Design review of an antibody Fv against a Cupriavidus helix-turn-helix protein

A leucine on one helix, met by both antibody chains, was the most distinctive residue of this site. The target was a helix-turn-helix domain-containing protein from Cupriavidus sp. amp6, possibly a single domain of it. All structures and binding effects described here were computed, not measured.

Target sequence: MKCTIELNDVEKRTLQELALGHPYEDFRARGQGMVLLDAGQRVHEIATQLDVSKKTVYNWMNAWREKGLCGLLNGHKGGRPRSLSEDM

Starting Fv: VH: EVQLVESGGGLVKPGGSLRLSCAASGFTISDNLMNWVRQAPGKGLEWVGRITSFFLGGPTDYAAPVKGRFTISRDDSKNTLYLQMNSLKSEDTAVYYCTTQVNPEDYFLALDYWGQGTLVTVSS VL: QSVLTQPPSVSGAPGQRVTISCTGSSSNVGVDEYVYWYQQLPGTAPKLIIYGKNNRPSGVPDRFSASKSGPSASLAITGLQAEDEADYYCQSVRFKKRPIPVFGTGTKVTVL

This is the structural model for those sequences.
Amino acid sequence: MKCTIELNDVEKRTLQELALGHPYEDFRARGQGMVLLDAGQRVHEIATQLDVSKKTVYNWMNAWREKGLCGLLNGHKGGRPRSLSEDM
Amino acid sequence: EVQLVESGGGLVKPGGSLRLSCAASGFTISDNLMNWVRQAPGKGLEWVGRITSFFLGGPTDYAAPVKGRFTISRDDSKNTLYLQMNSLKSEDTAVYYCTTQVNPEDYFLALDYWGQGTLVTVSS
Amino acid sequence: QSVLTQPPSVSGAPGQRVTISCTGSSSNVGVDEYVYWYQQLPGTAPKLIIYGKNNRPSGVPDRFSASKSGPSASLAITGLQAEDEADYYCQSVRFKKRPIPVFGTGTKVTVL
Repeated sequence: MKCTIELNDVEKRTLQELALGHPYEDFRARGQGMVLLDAGQRVHEIATQLDVSKKTVYNWMNAWREKGLCGLLNGHKGGRPRSLSEDM
Repeated sequence: EVQLVESGGGLVKPGGSLRLSCAASGFTISDNLMNWVRQAPGKGLEWVGRITSFFLGGPTDYAAPVKGRFTISRDDSKNTLYLQMNSLKSEDTAVYYCTTQVNPEDYFLALDYWGQGTLVTVSS
Repeated sequence: QSVLTQPPSVSGAPGQRVTISCTGSSSNVGVDEYVYWYQQLPGTAPKLIIYGKNNRPSGVPDRFSASKSGPSASLAITGLQAEDEADYYCQSVRFKKRPIPVFGTGTKVTVL
């Protein structure tokens, strides 16, 4: 299984804007994680840097691969507890 | 041609206020993330703060030493960035640069366009 | 806010190679794409000379190059010339809460 994410320029711009400016911390963290994955940083380093679990980072990768931005933004609108987001 | 020109620096006493301006040409400042970076004489570069693009609603972020004292704003009709500095301290003495990037896709938070800077001296 | 350490100075004779290290904790020195380098000639504003892994803006000669090994990034200047005498800063991006730029402590390059 590939452990990398490669973003085109439009996707990079979109996820950089999510990382910088989204009002909710959860969505900013998701954007930051994707930007770091595209840059080639390892999952465990990203998890440490963003203070999230490795499982959370893998969930972001899978959601992006399955449905792109819509997958990444699916789930607990506005940063609901992590246990609720796992069912989405 | 992208240009950034800072102005408004000068001598001010501790506790005073000063407003810096950065006139931009060759691009639209409201479309871009705009930064202030300072450099104390003989010292290194220090990020001061930023204002995000209009598309993100324009939230600002500040470095801890200036938070609560400095305010970044822009006037889109004049294509001009401002730094309002209140409660100035001797530690704020520096050359102040405005900076930006025009193509963020390749340079996430890189600073590829800089003004020439304006000197602020805070001294009794 | 100086979380990236650089040597205060390095020197070399014309034509030689010098390197400048940029070191922090692994969480502070980001991936290769987000470690940038700036040259500041005396009396001037900083100029971006390296971005991404090893990309150079137009007009920056290829004798400037960058690399990363673990938590450490390096700028190399080969074929050292008198006009390379300047201060050099690395920059990373700290991705905590909101991403912000973080500068290194700066390195003065002297050409002997």

Numbering runs sequentially along each chain, not by an antibody scheme. Binder residues are marked heavy or light, and all others are the target's. In the starting model, heavy Leu33, Phe108 and Leu109 and light Pro99 surrounded that leucine, Leu20. Heavy CDR3 also faced Asp9, Arg13 and Gln16, while the light chain covered Gln32, Val35, Leu36 and Ala39. The starting design served as the first running best.

1. The first variant combined heavy L56M/F108L with light F95L. Heavy Leu56 had rested on Glu17 and Gly21, heavy Phe108 on Gln16, Leu20 and Val35, and light Phe95 on Gln32, Val35, Leu36 and Gln49. The edits were predicted to weaken binding, and no reliable pose emerged. Shrinking both aromatic side chains may have left the hydrophobic surface poorly covered.

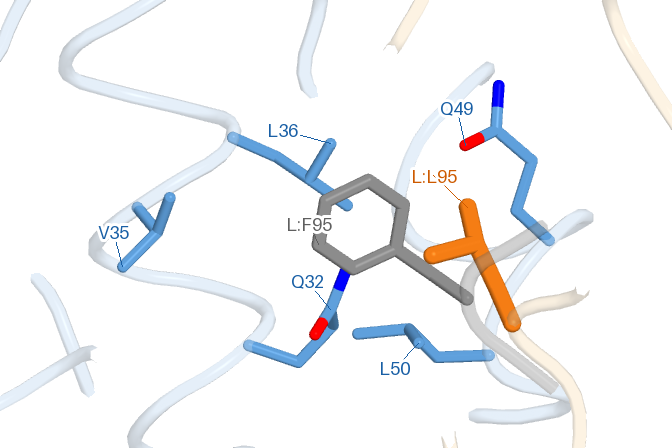
Light F95L by Gln32, Val35, Leu36, Gln49 and Leu50, with the old side chain gray, the new one orange and target residues blue. Here and below, any dashes link polar atoms that lie close in one sampled model; a bond that most other predictions lack is treated as absent in the text.

2. Light F95N/P99I replaced the same phenylalanine and a proline that lay against Ala19, Leu20 and Gln32. The predicted loss was large, and the Fv could not be placed with confidence. A small polar asparagine would plausibly be a poor partner for Val35 and Leu36.

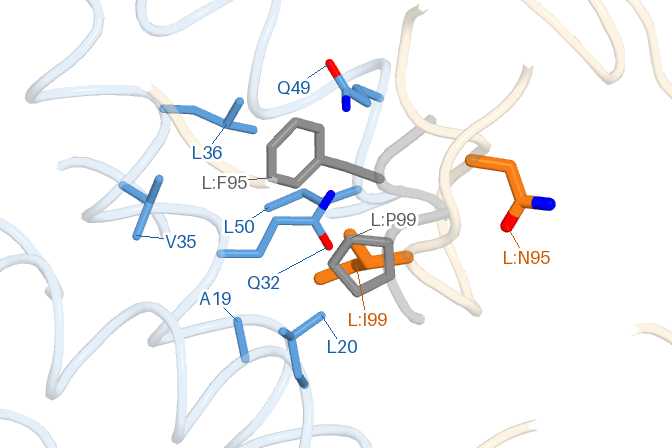
Light F95N/P99I near Ala19, Leu20, Gln32, Val35 and Leu36.

3. Heavy L33T/L56V and light P99R altered the leucines facing Leu20 and Glu17/Gly21, along with the proline beside Leu20. Binding was predicted to weaken sharply, with no dependable pose. Shorter side chains and a new charge may both have been unsuited to this nonpolar patch.

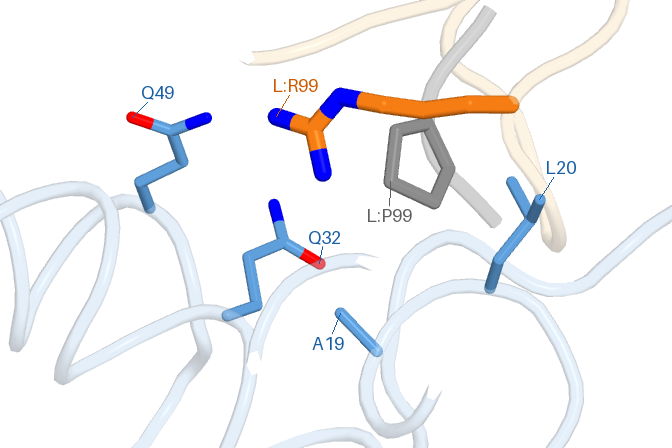
Light P99R with Ala19, Leu20, Gln32 and Gln49.

4. In heavy F55H/E105P, the phenylalanine had made no lasting contact, while the glutamate had touched Asp9 and formed a salt bridge with Arg13. The pair was predicted to strengthen binding and became the running best. Heavy Pro105 lay along Asp9, Lys12 and Arg13, with a backbone hydrogen bond to Gln16, and heavy His55 grazed Glu17. Proline may have stiffened the loop and removed an acid from beside Asp9, though neither edit was tested alone.

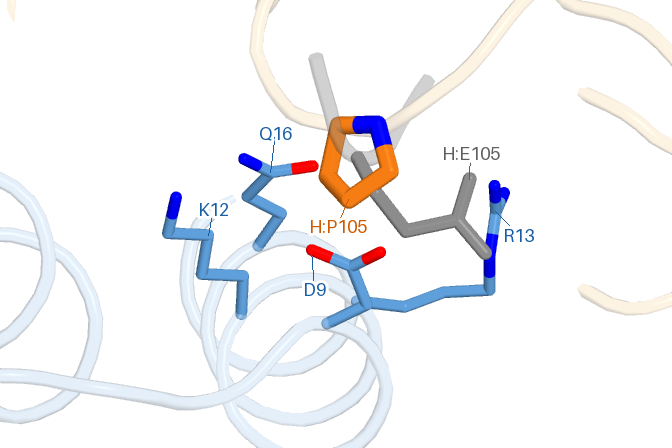
Heavy E105P against Asp9, Lys12, Arg13 and Gln16.

5. Light P99I, now on its own, replaced the proline touching Leu20 and Gln32. It was predicted to be tolerated, and the running best stood. The isoleucine met Ala19 and Gln32, so another compact nonpolar residue apparently fitted here. This pointed to light F95N as the likelier problem in variant 2, although the backgrounds differed.

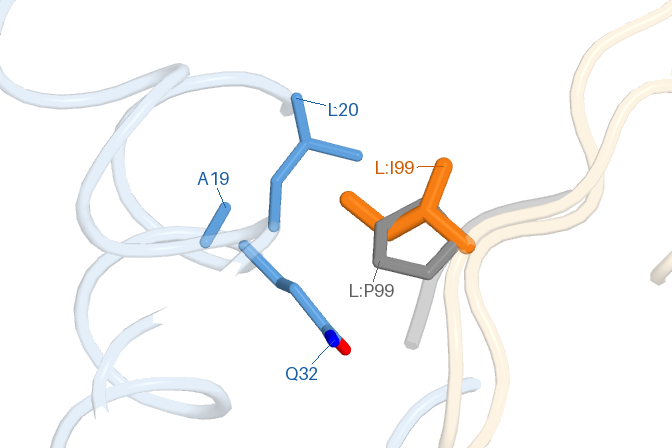
Light P99I beside Ala19, Leu20 and Gln32.

6. Heavy D106Y came with light E33R. The aspartate had paired with Lys12 but sat near the like-charged Asp9, and the glutamate had touched Ala39. Predicted binding was essentially unchanged, so neither edit was kept. In a shifted pose, heavy Tyr106 hydrogen-bonded to Asp9 and Arg13, and light Arg33 to Gln41. These bonds may only have offset the lost salt bridge and packing.

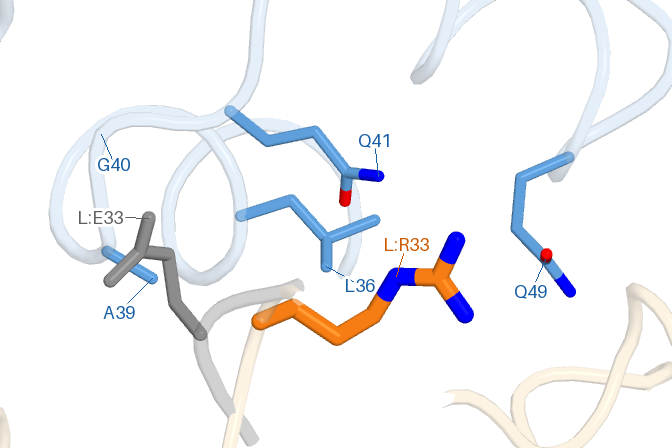
Light E33R near Leu36, Ala39, Gly40, Gln41 and Gln49.

7. Heavy F108Y and light G30I/P99R changed two residues bordering Leu20, plus a glycine with no regular target contact. The combination was predicted to be severely damaging and gave no trustworthy pose. A hydroxyl and a charge beside Leu20 could both be costly to bury.

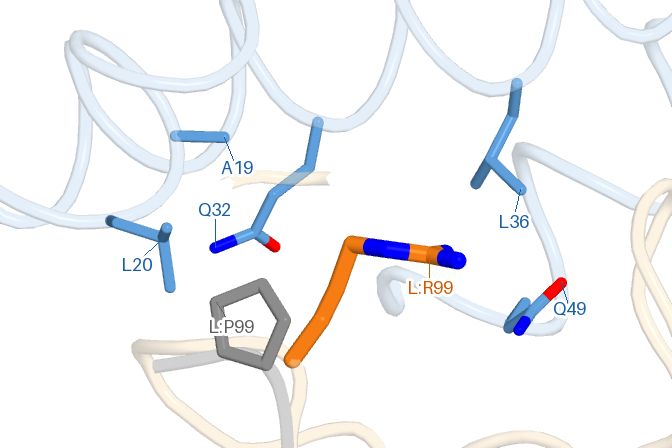
Light P99R overlaid on the earlier pose, with Ala19, Leu20, Gln32, Leu36 and Gln49.

8. Next came heavy L33F with light Y34L/P99Y. Heavy Leu33 had brushed Leu20, and light Pro99 had met Leu20 and Gln32. Light Tyr34 had covered Val35, Leu36 and Ala39 and hydrogen-bonded to the Val35 backbone. A large predicted loss followed, with the pose left uncertain. Crowding around Leu20 and removal of the original tyrosine were both possible causes.

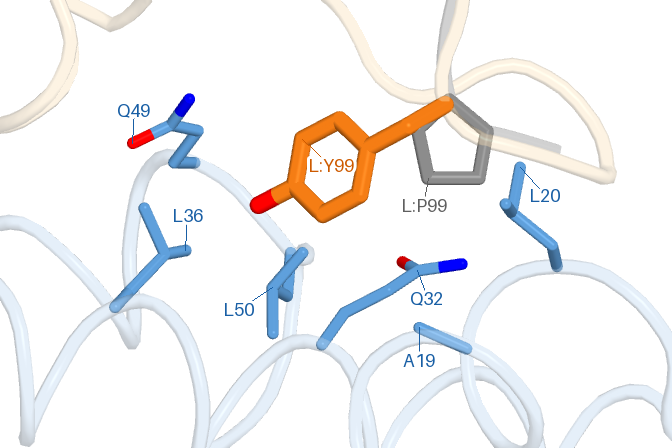
Light P99Y overlaid on the earlier pose, near Ala19, Leu20, Gln32 and Leu36.

9. Light N28S/K96L/P99Y replaced an asparagine at the edge of Gln49, a lysine salt-bridged to Asp51, and the proline again. Binding was predicted to be much weaker, and no pose could be trusted. The tyrosine, shared with variant 8, was a suspect, but the lysine's charge had gone too.

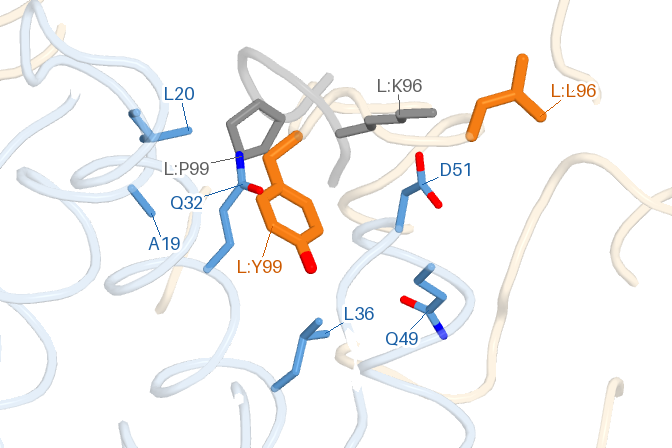
Light K96L/P99Y with Ala19, Leu20, Gln32, Leu36, Gln49 and Asp51.

10. Light K96L/P99F edited the same lysine, the partner of Asp51, and the proline on Leu20 and Gln32. The modelled interface deteriorated. Light Leu96 made no steady contact, while light Phe99 reached Ala19, Gln32, Val35 and Leu36. The pose moved and light Tyr34 lost Val35, suggesting that the larger ring displaced its neighbours.

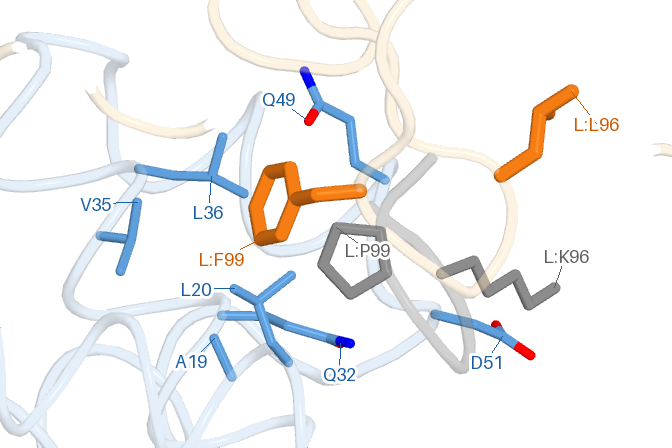
Light K96L/P99F near Ala19, Leu20, Gln32, Val35, Leu36 and Asp51.

11. Heavy R50I/F108Y was joined by light R98L. Heavy Arg50 had skimmed Leu20 and heavy Phe108 had pressed against it. Light Arg98 had hydrogen-bonded to the Leu20 backbone while lying against the like-charged Arg28. The predicted loss was severe, without a credible pose. Any relief of repulsion was probably outweighed by disturbing the surroundings of Leu20.

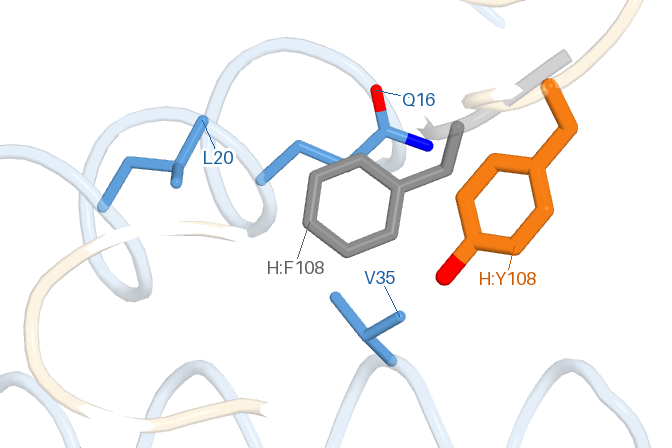
Heavy F108Y overlaid on the earlier pose, with Gln16, Leu20 and Val35.

12. Heavy N103R replaced an asparagine in marginal contact with Arg13. This single edit was predicted to be advantageous and joined the running best. The arginine had no persistent target contact. Elsewhere, light Pro99 gained Ala19, while light Tyr34 lost Leu36 and its hydrogen bond to Val35. The contacts did not explain the gain.

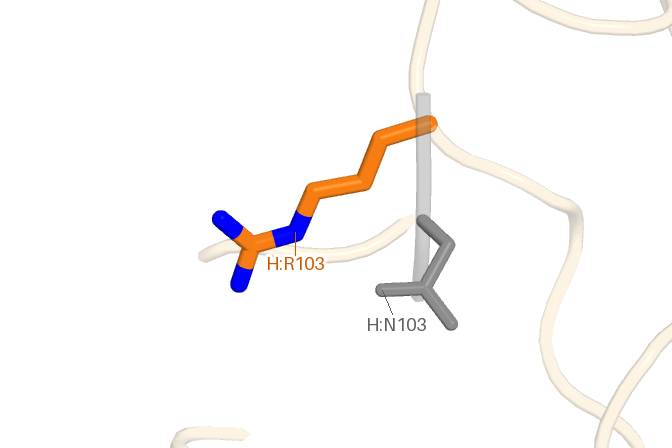
Heavy N103R, with the old binder overlaid on the new pose and no target residue close enough to draw.

13. Heavy P104R and light Y34G removed a proline that by now had no steady contact and the tyrosine over Val35 and Ala39. They were predicted to weaken binding. Neither new residue engaged the target, and light Val31 lost Ala39 and Gln41. The missing ring probably left this edge unsupported, though the heavy edit may have contributed.

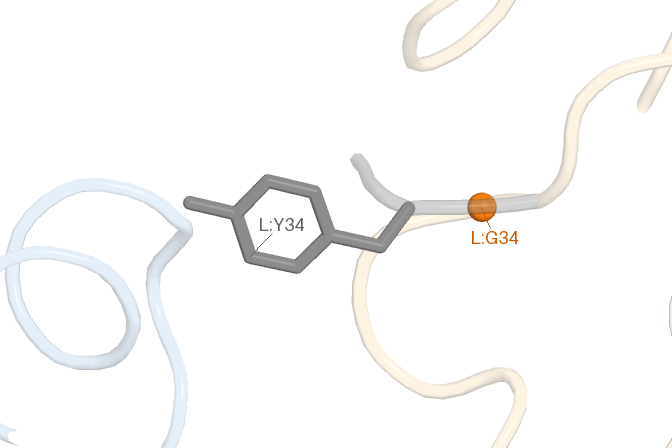
Light Y34G, with the old binder overlaid on the new pose and no target residue within drawing range.

14. Light V31S changed the valine resting on Ala39 and Gln41. It was predicted to be neutral and was not carried forward. The serine stayed against Ala39 and hydrogen-bonded to its backbone, apparently an even trade for the packing on Gln41.

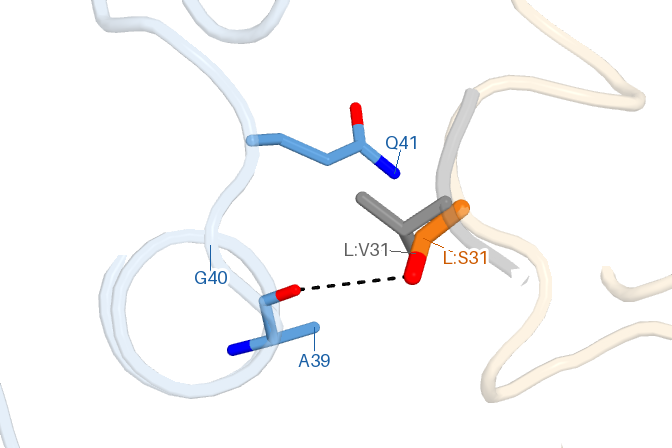
Light V31S by Ala39, Gly40 and Gln41.

15. Light G30R/F95L/K97R replaced the non-contacting glycine, the phenylalanine spanning Gln32, Val35, Leu36 and Gln49, and a lysine whose backbone bonded to Arg28. The modelled interface deteriorated markedly. Light Arg30 and Arg97 formed salt bridges with Glu45 and Glu25, respectively, but light Leu95 no longer reached Val35 or Gln49, and light Val31 lost its contacts. Peripheral ion pairs seemed a poor substitute for that packing.

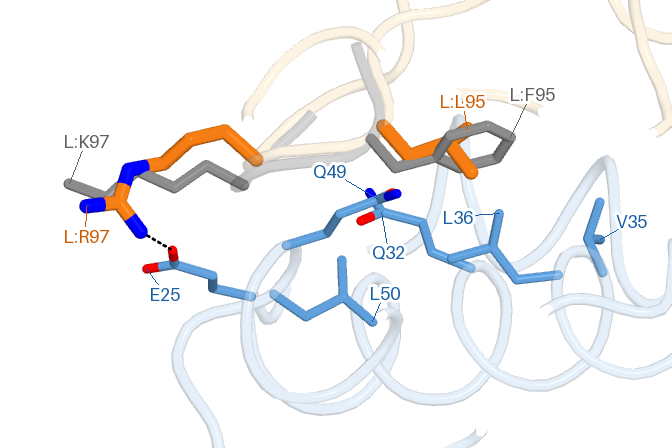
Light F95L/K97R with Glu25, Gln32, Val35, Leu36, Gln49 and Leu50.

16. Heavy F108L accompanied light V31L/E33M. The phenylalanine had covered Gln16 and Leu20, the valine Ala39 and Gln41, and the glutamate Ala39, close to Asp38. The result was a large predicted loss. Heavy Leu108 kept the same partners and light Met33 met Ala39 and Gln41, but the pose shifted, light Leu31 disengaged and light Tyr34 lost Val35. The overall fit may have suffered, with no single edit clearly responsible.

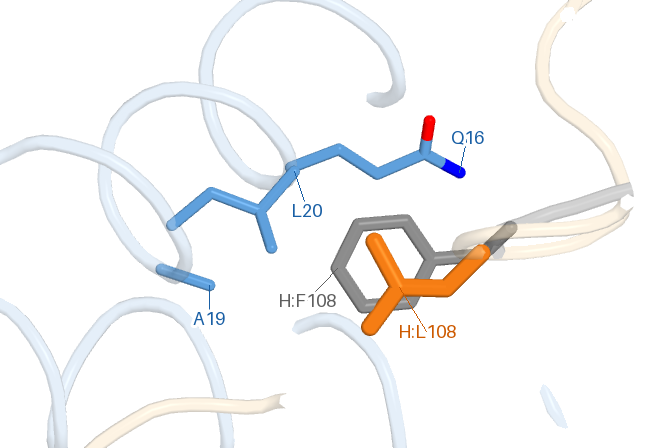
Heavy F108L against Gln16, Ala19 and Leu20.

17. Heavy P104V/F108Y and light G30S changed the phenylalanine on Gln16 and Leu20 and two residues without steady contacts. The set was predicted to be damaging. Heavy Val104 stayed clear of the target, and light Ser30 only grazed it. Heavy Tyr108 hydrogen-bonded to the Gln16 backbone but gave up Leu20, suggesting that its hydroxyl drew the ring off the leucine.

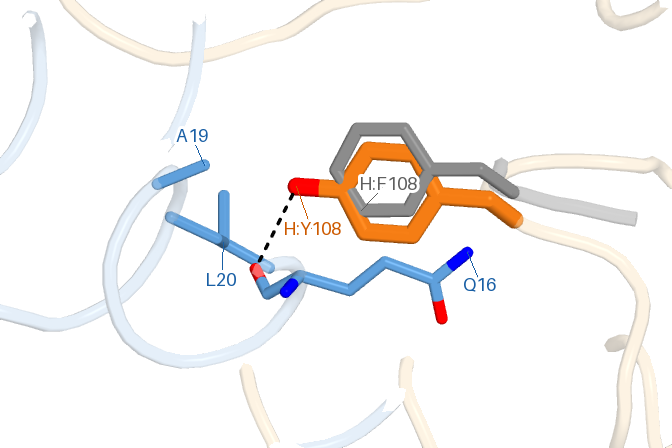
Heavy F108Y beside Gln16, Ala19 and Leu20.

18. Light S27T/G30L/K96G replaced a serine against Gln49, the same glycine, and the lysine, which now only brushed Gln32 and Gln49. The modelled interface improved, and all three edits were kept. Light Gly96 made a backbone hydrogen bond to Gln32, light Leu30 lightly touched Gln41, and light Thr27 made no steady contact. Heavy Leu33 and Pro59 settled on Leu20 and Gly21. Glycine may have let the loop sit closer, but its effect was not isolated.

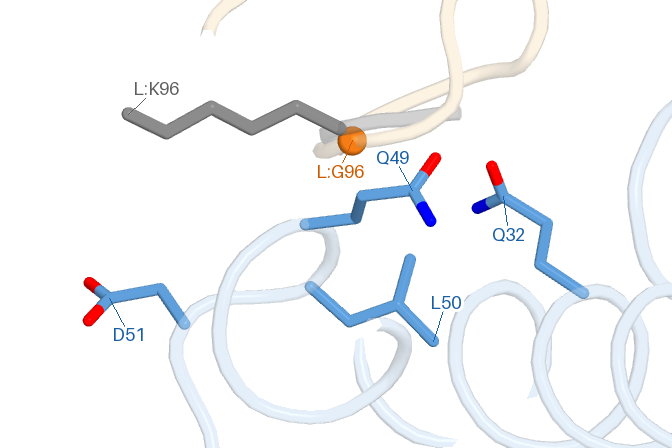
Light K96G near Gln32, Gln49, Leu50 and Asp51.

Variant 18 was the best design overall, carrying heavy F55H/N103R/E105P and light S27T/G30L/K96G. It was predicted to bind far better than the start, with a confidently modelled interface.

Final Fv: VH: EVQLVESGGGLVKPGGSLRLSCAASGFTISDNLMNWVRQAPGKGLEWVGRITSFHLGGPTDYAAPVKGRFTISRDDSKNTLYLQMNSLKSEDTAVYYCTTQVRPPDYFLALDYWGQGTLVTVSS VL: QSVLTQPPSVSGAPGQRVTISCTGSSTNVLVDEYVYWYQQLPGTAPKLIIYGKNNRPSGVPDRFSASKSGPSASLAITGLQAEDEADYYCQSVRFGKRPIPVFGTGTKVTVL

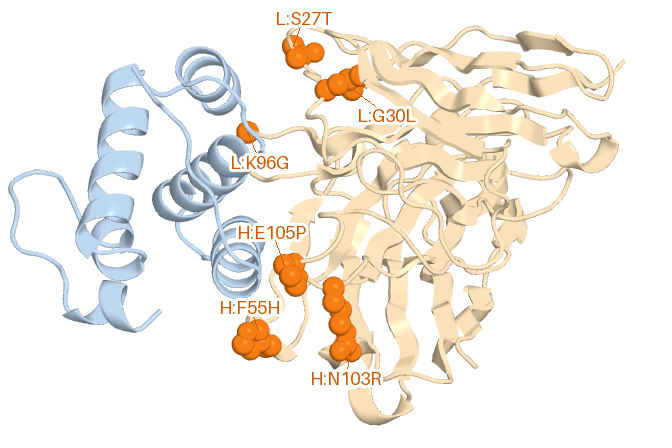
The final complex, with the target pale blue, the binder pale orange and side chains that differ from the start as orange spheres.

The predictions favored nonpolar cover for Leu20 and the neighbouring Val35/Leu36 patch. That meant phenylalanine at heavy 108 and light 95, leucine at heavy 33, tyrosine at light 34, and a compact proline or isoleucine at light 99. Every variant that replaced one of the first four, or put arginine or an aromatic ring at light 99, brought a predicted loss. Each carried several edits, so the individual assignments remain inferences.

Around this core, the models favored proline at heavy 105 against Asp9, Lys12 and Arg13, histidine at heavy 55 hydrogen-bonding to Glu17, and glycine at light 96 with its backbone bonded to Gln32. Arginine at heavy 103 was the only isolated predicted gain, for reasons that stayed unclear. Light 31 accepted valine or serine. The predictions argued against smaller or more polar replacements for the core aromatics, extra bulk at light 99, and trading hydrophobic packing for salt bridges at the rim.